# Computed Edits to a Nanobody Against a DUF4286 Family Protein

The target is a DUF4286 family protein from Bacteroides sp.; the sequence shown may be one domain of it.

Target sequence: MMTIFNTTFFFAEAIAEKLRAELRTHWLKASTSLGVLPPLVLRMDAEEGVCRLAIQTYLQSPVEAERFEQEIASVLISYLTSMFGPEQFTAFSTIMEETEL

Starting nanobody (VHH), numbered sequentially along the chain: DVQLVESGGGLVQAGGSLRLSCAASGFTFNDYDMYWGRQAPGKGREWVSGIYRRSSNTAYASSVKGRFTISRDNAKNTLYLQMNNLKPEDTALYYCVKQNPSGAEGLSLGPDGFYWGQGTQVTVSS

Every structure and every binding effect below is computed rather than measured, and should be read as a prediction from modelled complexes.

## 1. T58A + S102P + L107K

The first variant edits three binder positions in the starting design, which serves as the template. Thr58, in CDR2, makes only light contact with target Ser78 and Ser82. In CDR3, Ser102 has no steady target contact, while Leu107 brushes target Phe10, Val50 and Arg52.

Predicted binding is stronger, and all three edits pass into the template. Pro102 now packs against target Phe10 and Phe92, and neighboring Ser108 also gains packing on Phe10. Ala58 keeps its light contacts, Lys107 has no steady one, and Trp47 loses a backbone hydrogen bond to target Glu87. The new nonpolar contact at Pro102 probably contributes, though the edits were not separated.

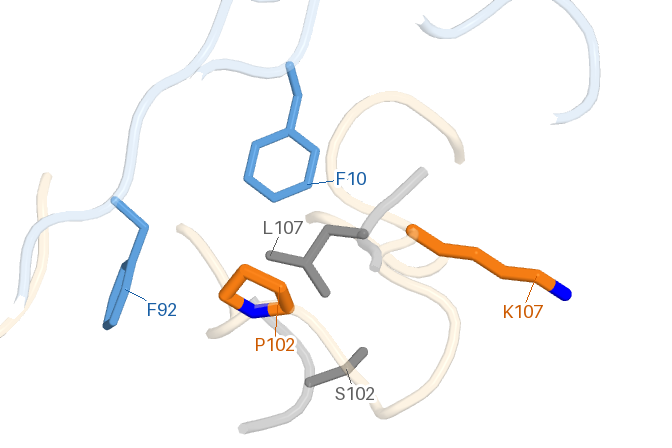
L107K and S102P near target Phe10 and Phe92, with the old side chains in gray, the new ones in orange and the target's residues in blue. Here and below, any dashes link polar atoms that lie close in one sampled model; some don't hold up in repeat predictions, and the text doesn't count them.

## 2. Y52F

Tyr52, in CDR2 of the binder, hydrogen-bonds to target Glu69 and packs on Glu69, Ser74 and Ile77. The edit removes only its hydroxyl group.

It is predicted to be highly damaging, so the template is unchanged. Phe52 packs on target Ile77, Ser78 and Thr81 instead, without the hydrogen bond to Glu69. Binder Tyr32 loses its packing on Phe92, Arg53 its packing on Ser93, and Asn57 a backbone hydrogen bond to Ser78. The likely reason is the loss of a polar partner for Glu69.

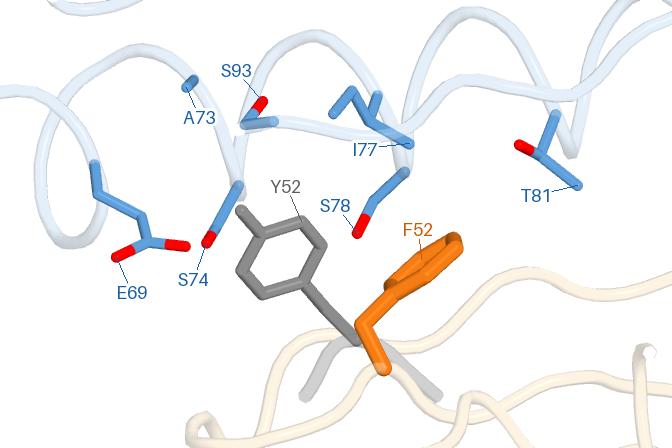
Y52F beside target Glu69, Ser74, Ile77, Ser78 and Thr81.

## 3. Y35K + G106W + F114L

Tyr35, in CDR1, packs on target Pro86. Two CDR3 residues change with it: Gly106, which lightly touches target Arg52, and Phe114, which packs on Pro86 and Thr90.

This variant underperforms the template in silico by a wide margin and is dropped. The model gives no reliable placement for it, so no new contacts can be described. Two aromatic side chains near Pro86 are lost together, which may matter, but the three edits cannot be told apart.

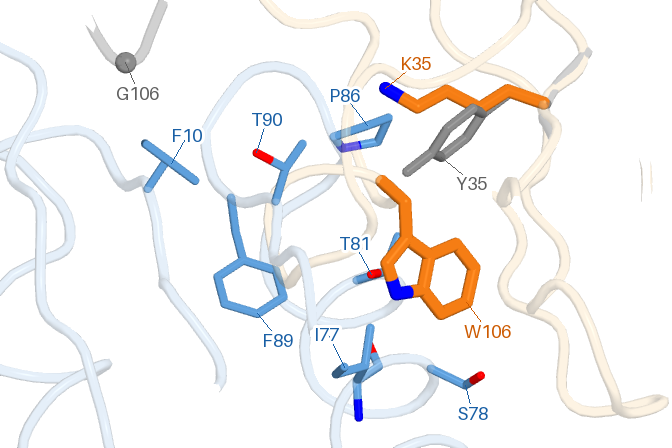
G106W and Y35K laid onto the earlier design's pose, with target Pro86, Phe89 and Thr90 among the residues drawn.

## 4. A59Y

Ala59, in CDR2, packs its small side chain on target Thr81 and Ser82. The edit puts a large aromatic ring in its place.

Predicted binding is far weaker, and Ala59 stays. Tyr59 retains both contacts and adds packing on target Pro86, yet binder Trp47 loses its packing on Thr81 and Gly85, and Asn57 loses a backbone hydrogen bond to Ser78. The ring is probably too large for this spot, gaining contact at its neighbors' expense.

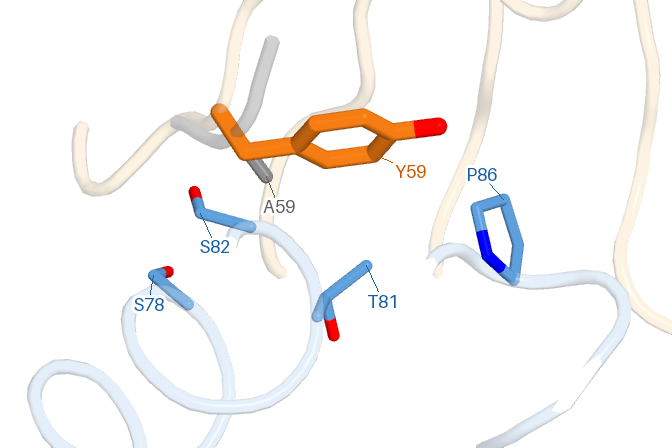
A59Y beside target Ser78, Thr81, Ser82 and Pro86.

## 5. D33Y + G106Y + S108T

Asp33, in CDR1, only grazes target Ala91. In CDR3, Gly106 lightly touches target Arg52 and Ser108 packs on Phe10.

The combination is expected to hurt binding severely, leaving the template as it was. No trustworthy pose emerges, so the fate of these contacts is unknown. All three side chains become larger, and crowding is one possible cause; which edit matters most remains open.

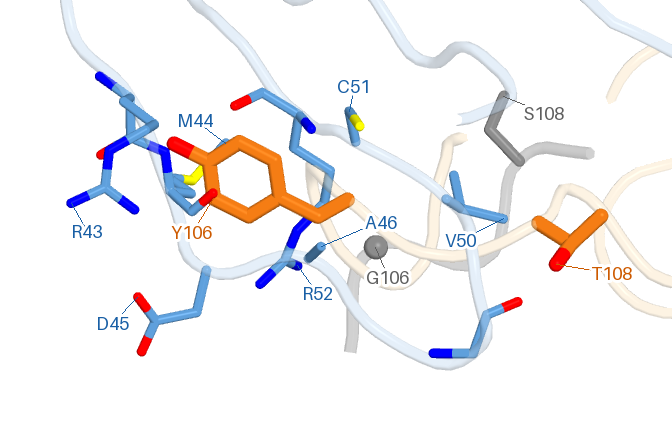
S108T and G106Y laid onto the earlier design's pose, with target Val50 and Arg52 among the residues drawn.

## 6. Y52L + P102V + S108G

This variant returns to Tyr52, with its hydrogen bond to target Glu69 and its packing on Glu69, Ser74 and Ile77. It also edits two CDR3 residues: Pro102, which packs on target Phe10 and Phe92, and Ser108, which packs on Phe10.

Computed binding drops sharply, and none of the edits is kept. The modelled complex is too uncertain to show replacement contacts. Leucine cannot form the side-chain hydrogen bond that Tyr52 makes with Glu69, a plausible part of the loss, but the bundle does not isolate it.

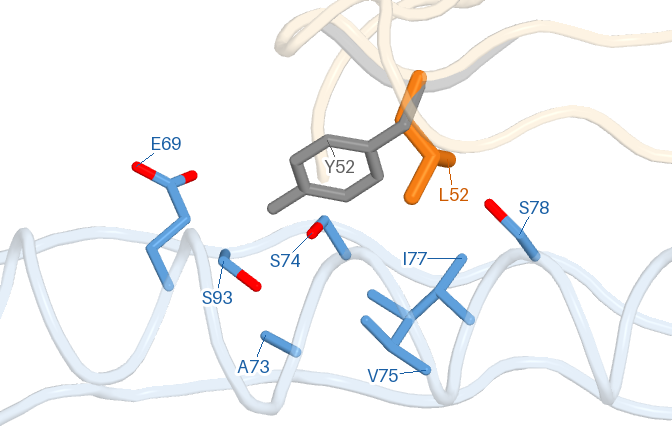
Y52L laid onto the earlier design's pose, near target Glu69, Ser74 and Ile77.

## 7. A59V

Ala59 is edited again, this time to a modestly larger nonpolar residue. In the template it packs on target Thr81 and Ser82.

Even this change is predicted to be very harmful, and alanine remains. Val59 packs on target Ser78 as well as Thr81 and Ser82, but Trp47 loses its packing on Thr81, and Asn57 loses its packing on Ser74 and Val75. As with tyrosine at this position, the added bulk seems to disturb neighboring binder residues.

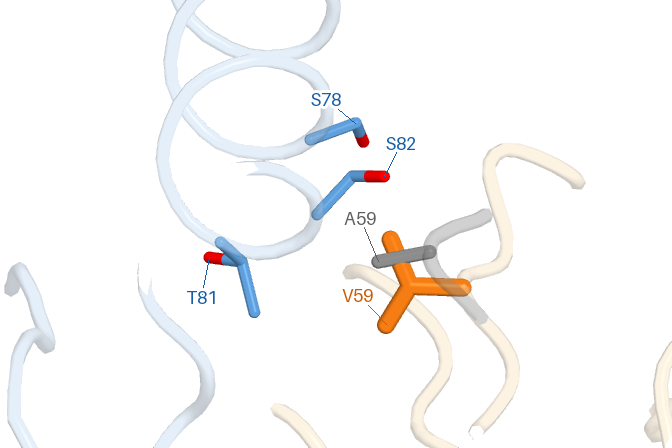
A59V beside target Ser78, Thr81 and Ser82.

## 8. Y52F + S55D + F114Y

The Y52F edit reappears with two others. Ser55, in CDR2, lightly touches target Gln70 and Ser74; Phe114, in CDR3, packs on Pro86 and Thr90.

The variant is far worse than the template in silico and is not adopted. Phe52 packs on target Ser74 and Ile77 but lacks the hydrogen bond to Glu69. Tyr114 gains one to the backbone of Pro86, and Gln99 gains one to Thr90. Against these, backbone hydrogen bonds from Asn57 to Ser78 and from Tyr60 to Ser82 disappear, as does Ala59's packing on Ser82. The missing Glu69 bond is again a likely contributor, given Y52F alone.

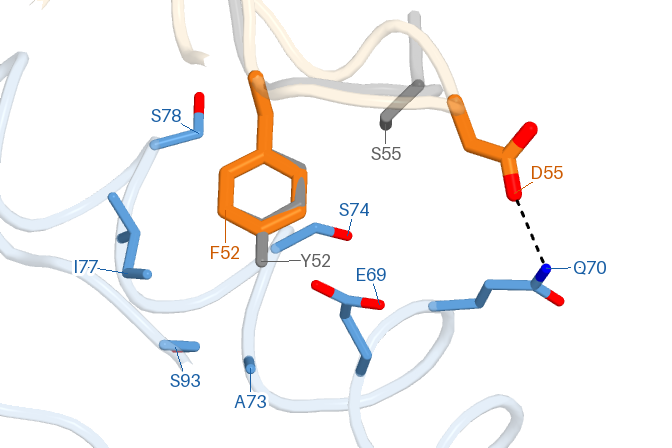
Y52F and S55D beside target Glu69, Gln70, Ser74 and Ile77.

## 9. R53L + R54K + S55G

Three consecutive CDR2 residues change. Arg53 forms a salt bridge with target Glu69, hydrogen-bonds to the backbone of Ser93 and packs on Ser93. Arg54 also forms a salt bridge with Glu69, while Ser55 lightly touches Gln70 and Ser74.

Such a variant is predicted to be severely damaging, and the template stands. Its pose is not dependable enough to assign contacts. Lysine preserves positive charge at position 54, but leucine removes it at 53, probably weakening the attraction to Glu69.

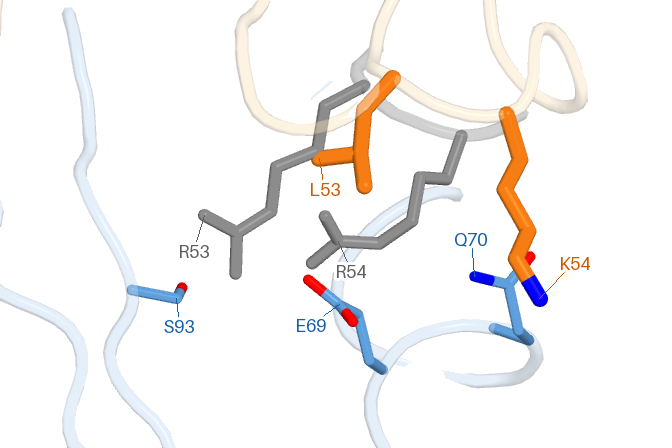
R53L and R54K laid onto the earlier design's pose, near target Glu69, Gln70 and Ser93.

## 10. R54N + P102I + G106Y

Here Arg54, which forms a salt bridge with target Glu69, becomes neutral. Pro102, packed on Phe10 and Phe92, and Gly106, lightly touching Arg52, change alongside it.

The prediction is much weaker binding, so these edits are discarded. With no settled model of the complex, contact changes cannot be traced. Asparagine cannot supply the charge that pairs with Glu69, which may explain part of the result; the contribution of each CDR3 edit is unresolved.

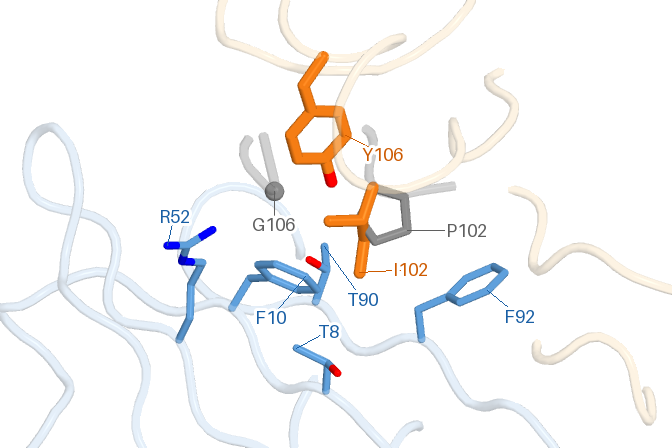
P102I and G106Y laid onto the earlier design's pose, with target Phe10, Arg52 and Phe92 among the residues drawn.

## 11. Y32V + E105G + L109M

Tyr32, in CDR1, packs on target Phe92. Glu105, in CDR3, lightly touches Glu47, and Leu109 is buried against Phe10, Phe11, Val50, Gln88, Phe89 and Thr90.

The variant outperforms the template in silico, and its three edits are carried forward. Met109 packs on the same six target residues as leucine did, and Gly105 keeps a light touch on Glu47. Val32 has no steady target contact. Removing Glu105's negative charge near the target's own Glu47 may help, but the contacts do not show which edit is responsible.

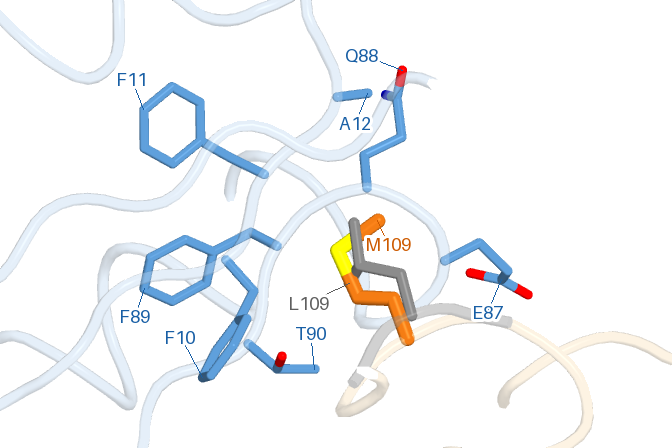
L109M beside target Phe10, Phe11, Gln88, Phe89 and Thr90.

## 12. G106P

Gly106, in CDR3, now lightly touches target Glu47. This edit replaces the most flexible residue with a rigid one.

It is predicted to be damaging, though less drastically than many of the edits above, and glycine is retained. Pro106 still lightly touches Glu47, while Arg53 loses its packing on target Ser93. Proline's restricted backbone may suit this loop poorly.

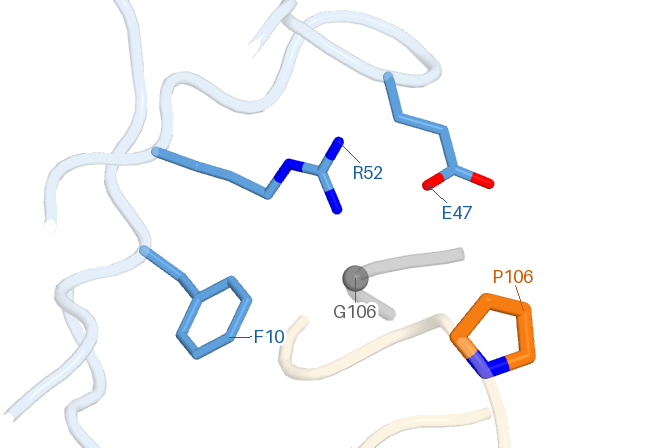
G106P near target Phe10, Glu47 and Arg52.

## 13. D33W + R53M + G106L

Asp33 lightly touches target Ile77 and Ala91. Arg53 contributes its salt bridge with Glu69 and its contacts with Ser93, and Gly106 a light touch on Glu47.

Together the replacements are expected to weaken binding greatly; the template does not change. The model cannot place this complex with confidence. Methionine has no charge to offer Glu69, a reasonable partial explanation that cannot be separated from the two bulky substitutions.

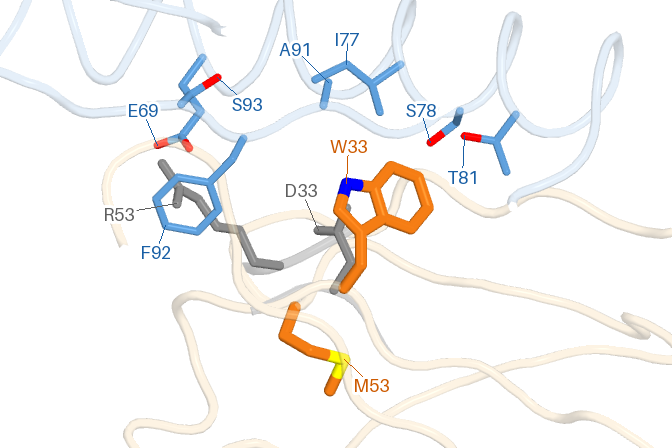
R53M and D33W laid onto the earlier design's pose, with target Glu69, Ile77, Ala91 and Ser93 among the residues drawn.

## 14. Q99E

Gln99, in CDR3, uses its side chain to hydrogen-bond to the backbone of target Ala91. The edit keeps a similar size but introduces a negative charge.

Computed binding is much weaker, and Gln99 is kept. No reliable pose is available to show whether any contact survives. Because this is a single edit, the loss can be assigned to position 99, where the added charge is the probable cause.

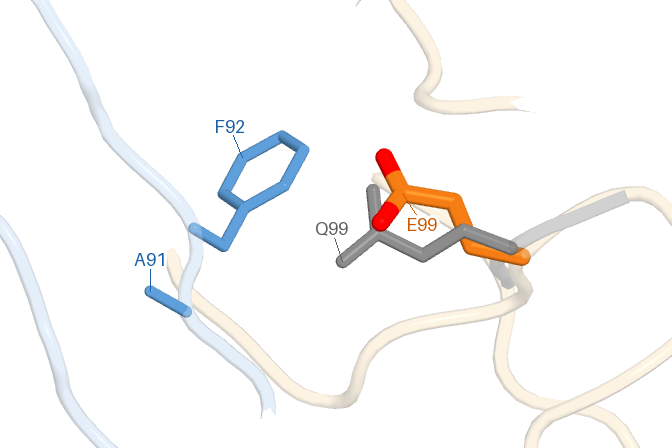
Q99E laid onto the earlier design's pose, near target Ala91 and Phe92.

## 15. R53T + A59T + G106L

Arg53 again gives up its salt bridge with target Glu69 and its contacts with Ser93. Ala59, packed on Thr81 and Ser82, and Gly106, lightly touching Glu47, are edited with it.

Predicted to be strongly harmful, the combination is rejected. An uncertain pose leaves its contacts undefined. Loss of positive charge at position 53 fits the outcome, as does extra bulk at 59, but neither can be singled out.

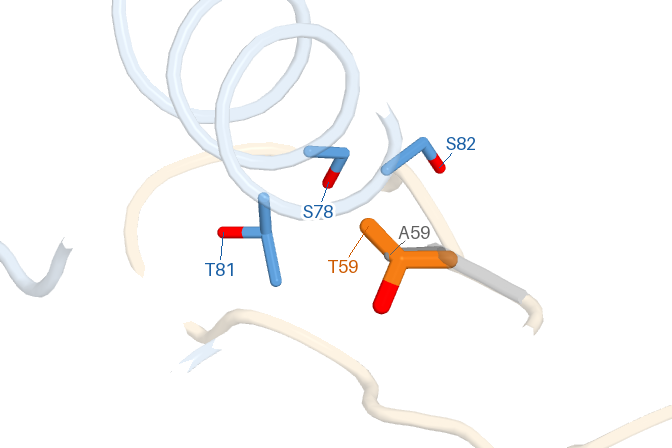
A59T laid onto the earlier design's pose, near target Ser78, Thr81 and Ser82.

## 16. A58H

Ala58, in CDR2, lightly touches target Ser78 and Ser82. Histidine brings a larger, polar ring.

The edit is predicted to be highly unfavorable, and alanine stays. His58 makes a backbone hydrogen bond to target Ser78, so the one listed gain does not come from the new side chain. Its size is a likely problem beside these small serines.

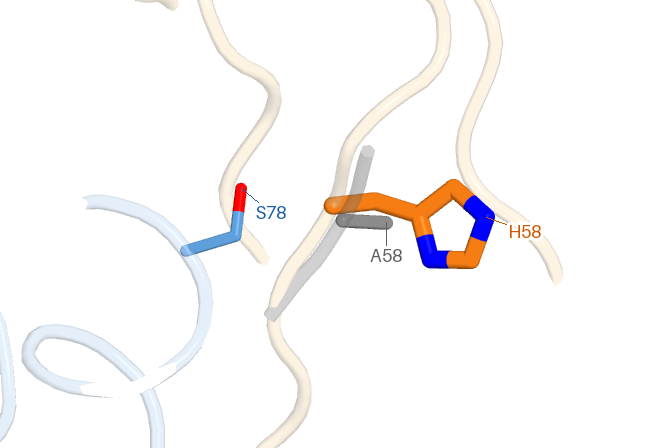
A58H beside target Ser78.

## 17. Y52P + P101W + G106A

Tyr52 once more gives up its hydrogen bond to target Glu69 and its packing on Glu69, Ser74 and Ile77. Pro101, in CDR3, packs on Phe92, and Gly106 lightly touches Glu47.

This variant falls far below the template in predicted binding and is set aside. Its modelled arrangement is too unsure to interpret. Proline lacks both the hydroxyl and the aromatic ring of Tyr52, which probably hurts, while the effects of P101W and G106A stay unknown.

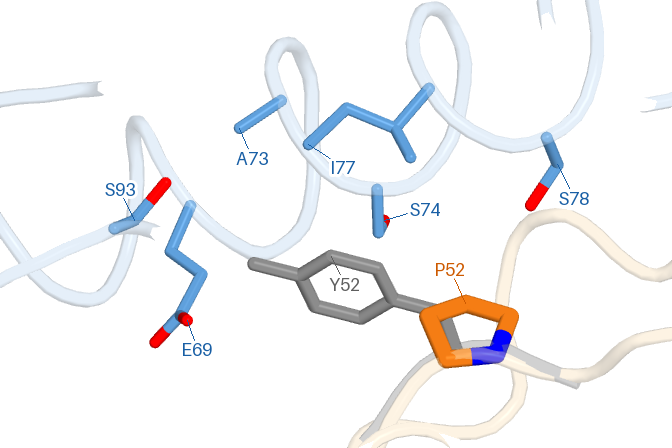
Y52P laid onto the earlier design's pose, near target Glu69, Ser74 and Ile77.

## 18. Y52F + R53P + P102E

Two neighboring contacts with target Glu69 change at once: the hydrogen bond from Tyr52 and the salt bridge from Arg53. Pro102, packed on Phe10 and Phe92, becomes acidic.

A large loss of binding is predicted, and the template holds. The complex has no dependable model. Removing two polar partners of Glu69 likely contributes, although a charged residue facing two phenylalanines could also be costly.

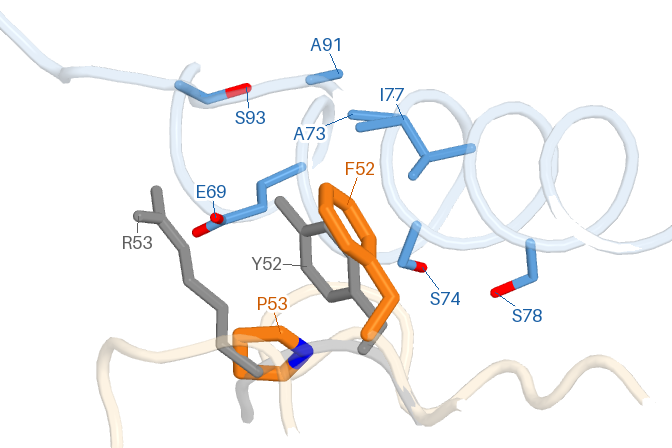
Y52F and R53P laid onto the earlier design's pose, near target Glu69, Ser74, Ile77 and Ser93.

## 19. S108G

Ser108, in CDR3, packs on target Phe10 and hydrogen-bonds to Thr90 through both its side chain and its backbone. Glycine leaves only the backbone.

The edit is predicted to be advantageous and enters the template. Gly108 keeps the backbone hydrogen bond to Thr90, and Gly106 gains one to Arg52. Greater loop flexibility may permit this, but the contacts alone do not fully explain the gain, since two side-chain interactions are lost.

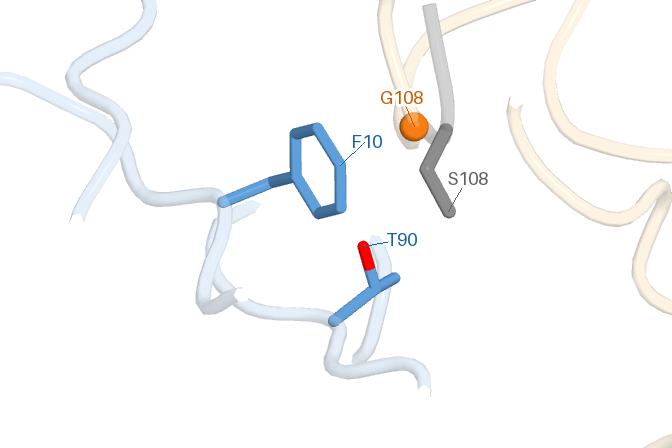
S108G beside target Phe10 and Thr90.

## Overall best design

The best design carries Y32V, T58A, S102P, E105G, L107K, S108G and L109M. Its predicted binding is far stronger than the starting design's, with a confidently modelled interface.

Final sequence: DVQLVESGGGLVQAGGSLRLSCAASGFTFNDVDMYWGRQAPGKGREWVSGIYRRSSNAAYASSVKGRFTISRDNAKNTLYLQMNNLKPEDTALYYCVKQNPPGAGGKGMGPDGFYWGQGTQVTVSS

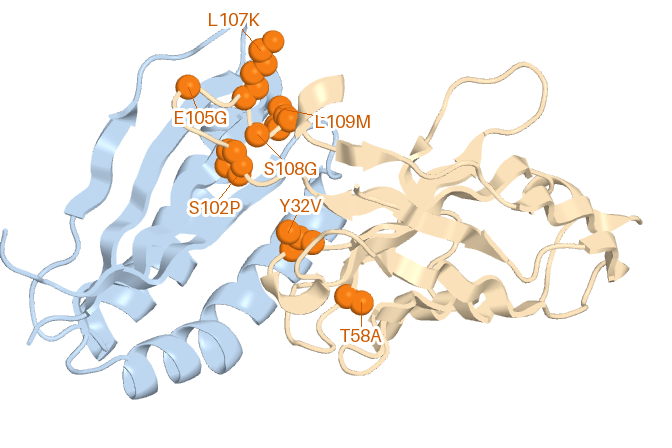
The whole final complex, with the target in pale blue, the binder in pale orange and the side chains that differ from the start shown as orange spheres.

## What this target wants from a binder

The predictions favor a polar, positively charged CDR2 facing target Glu69. Tyr52 should keep both ring and hydroxyl: phenylalanine alone is predicted to be very damaging, and every bundle replacing Tyr52 also fails. Arg53 and Arg54 suit the same acidic residue, though their replacements were tested only in combinations.

Near target Ser78, Thr81 and Ser82, small side chains are favored. Ala59 tolerates neither valine nor tyrosine in the models, and histidine is harmful at position 58.

CDR3 needs a neutral Gln99 for the backbone of Ala91, and a nonpolar residue at 109 for the pocket around Phe10, Val50 and Phe89; leucine and methionine both fill it. Pro102 suits Phe10 and Phe92, with the caution that it was never tested alone. Glycine is favored at 108 and preferred to proline at 106, where larger residues appear only in failed bundles. Tyr35 and Phe114 offer aromatic contact with Pro86, but their individual value is less certain.

The main things to avoid are losing the polar contacts with Glu69, adding bulk at 58 or 59, and placing negative charge at 99. More contact is not automatically better: both larger residues tested alone at 59 gain packing of their own while neighboring contacts disappear.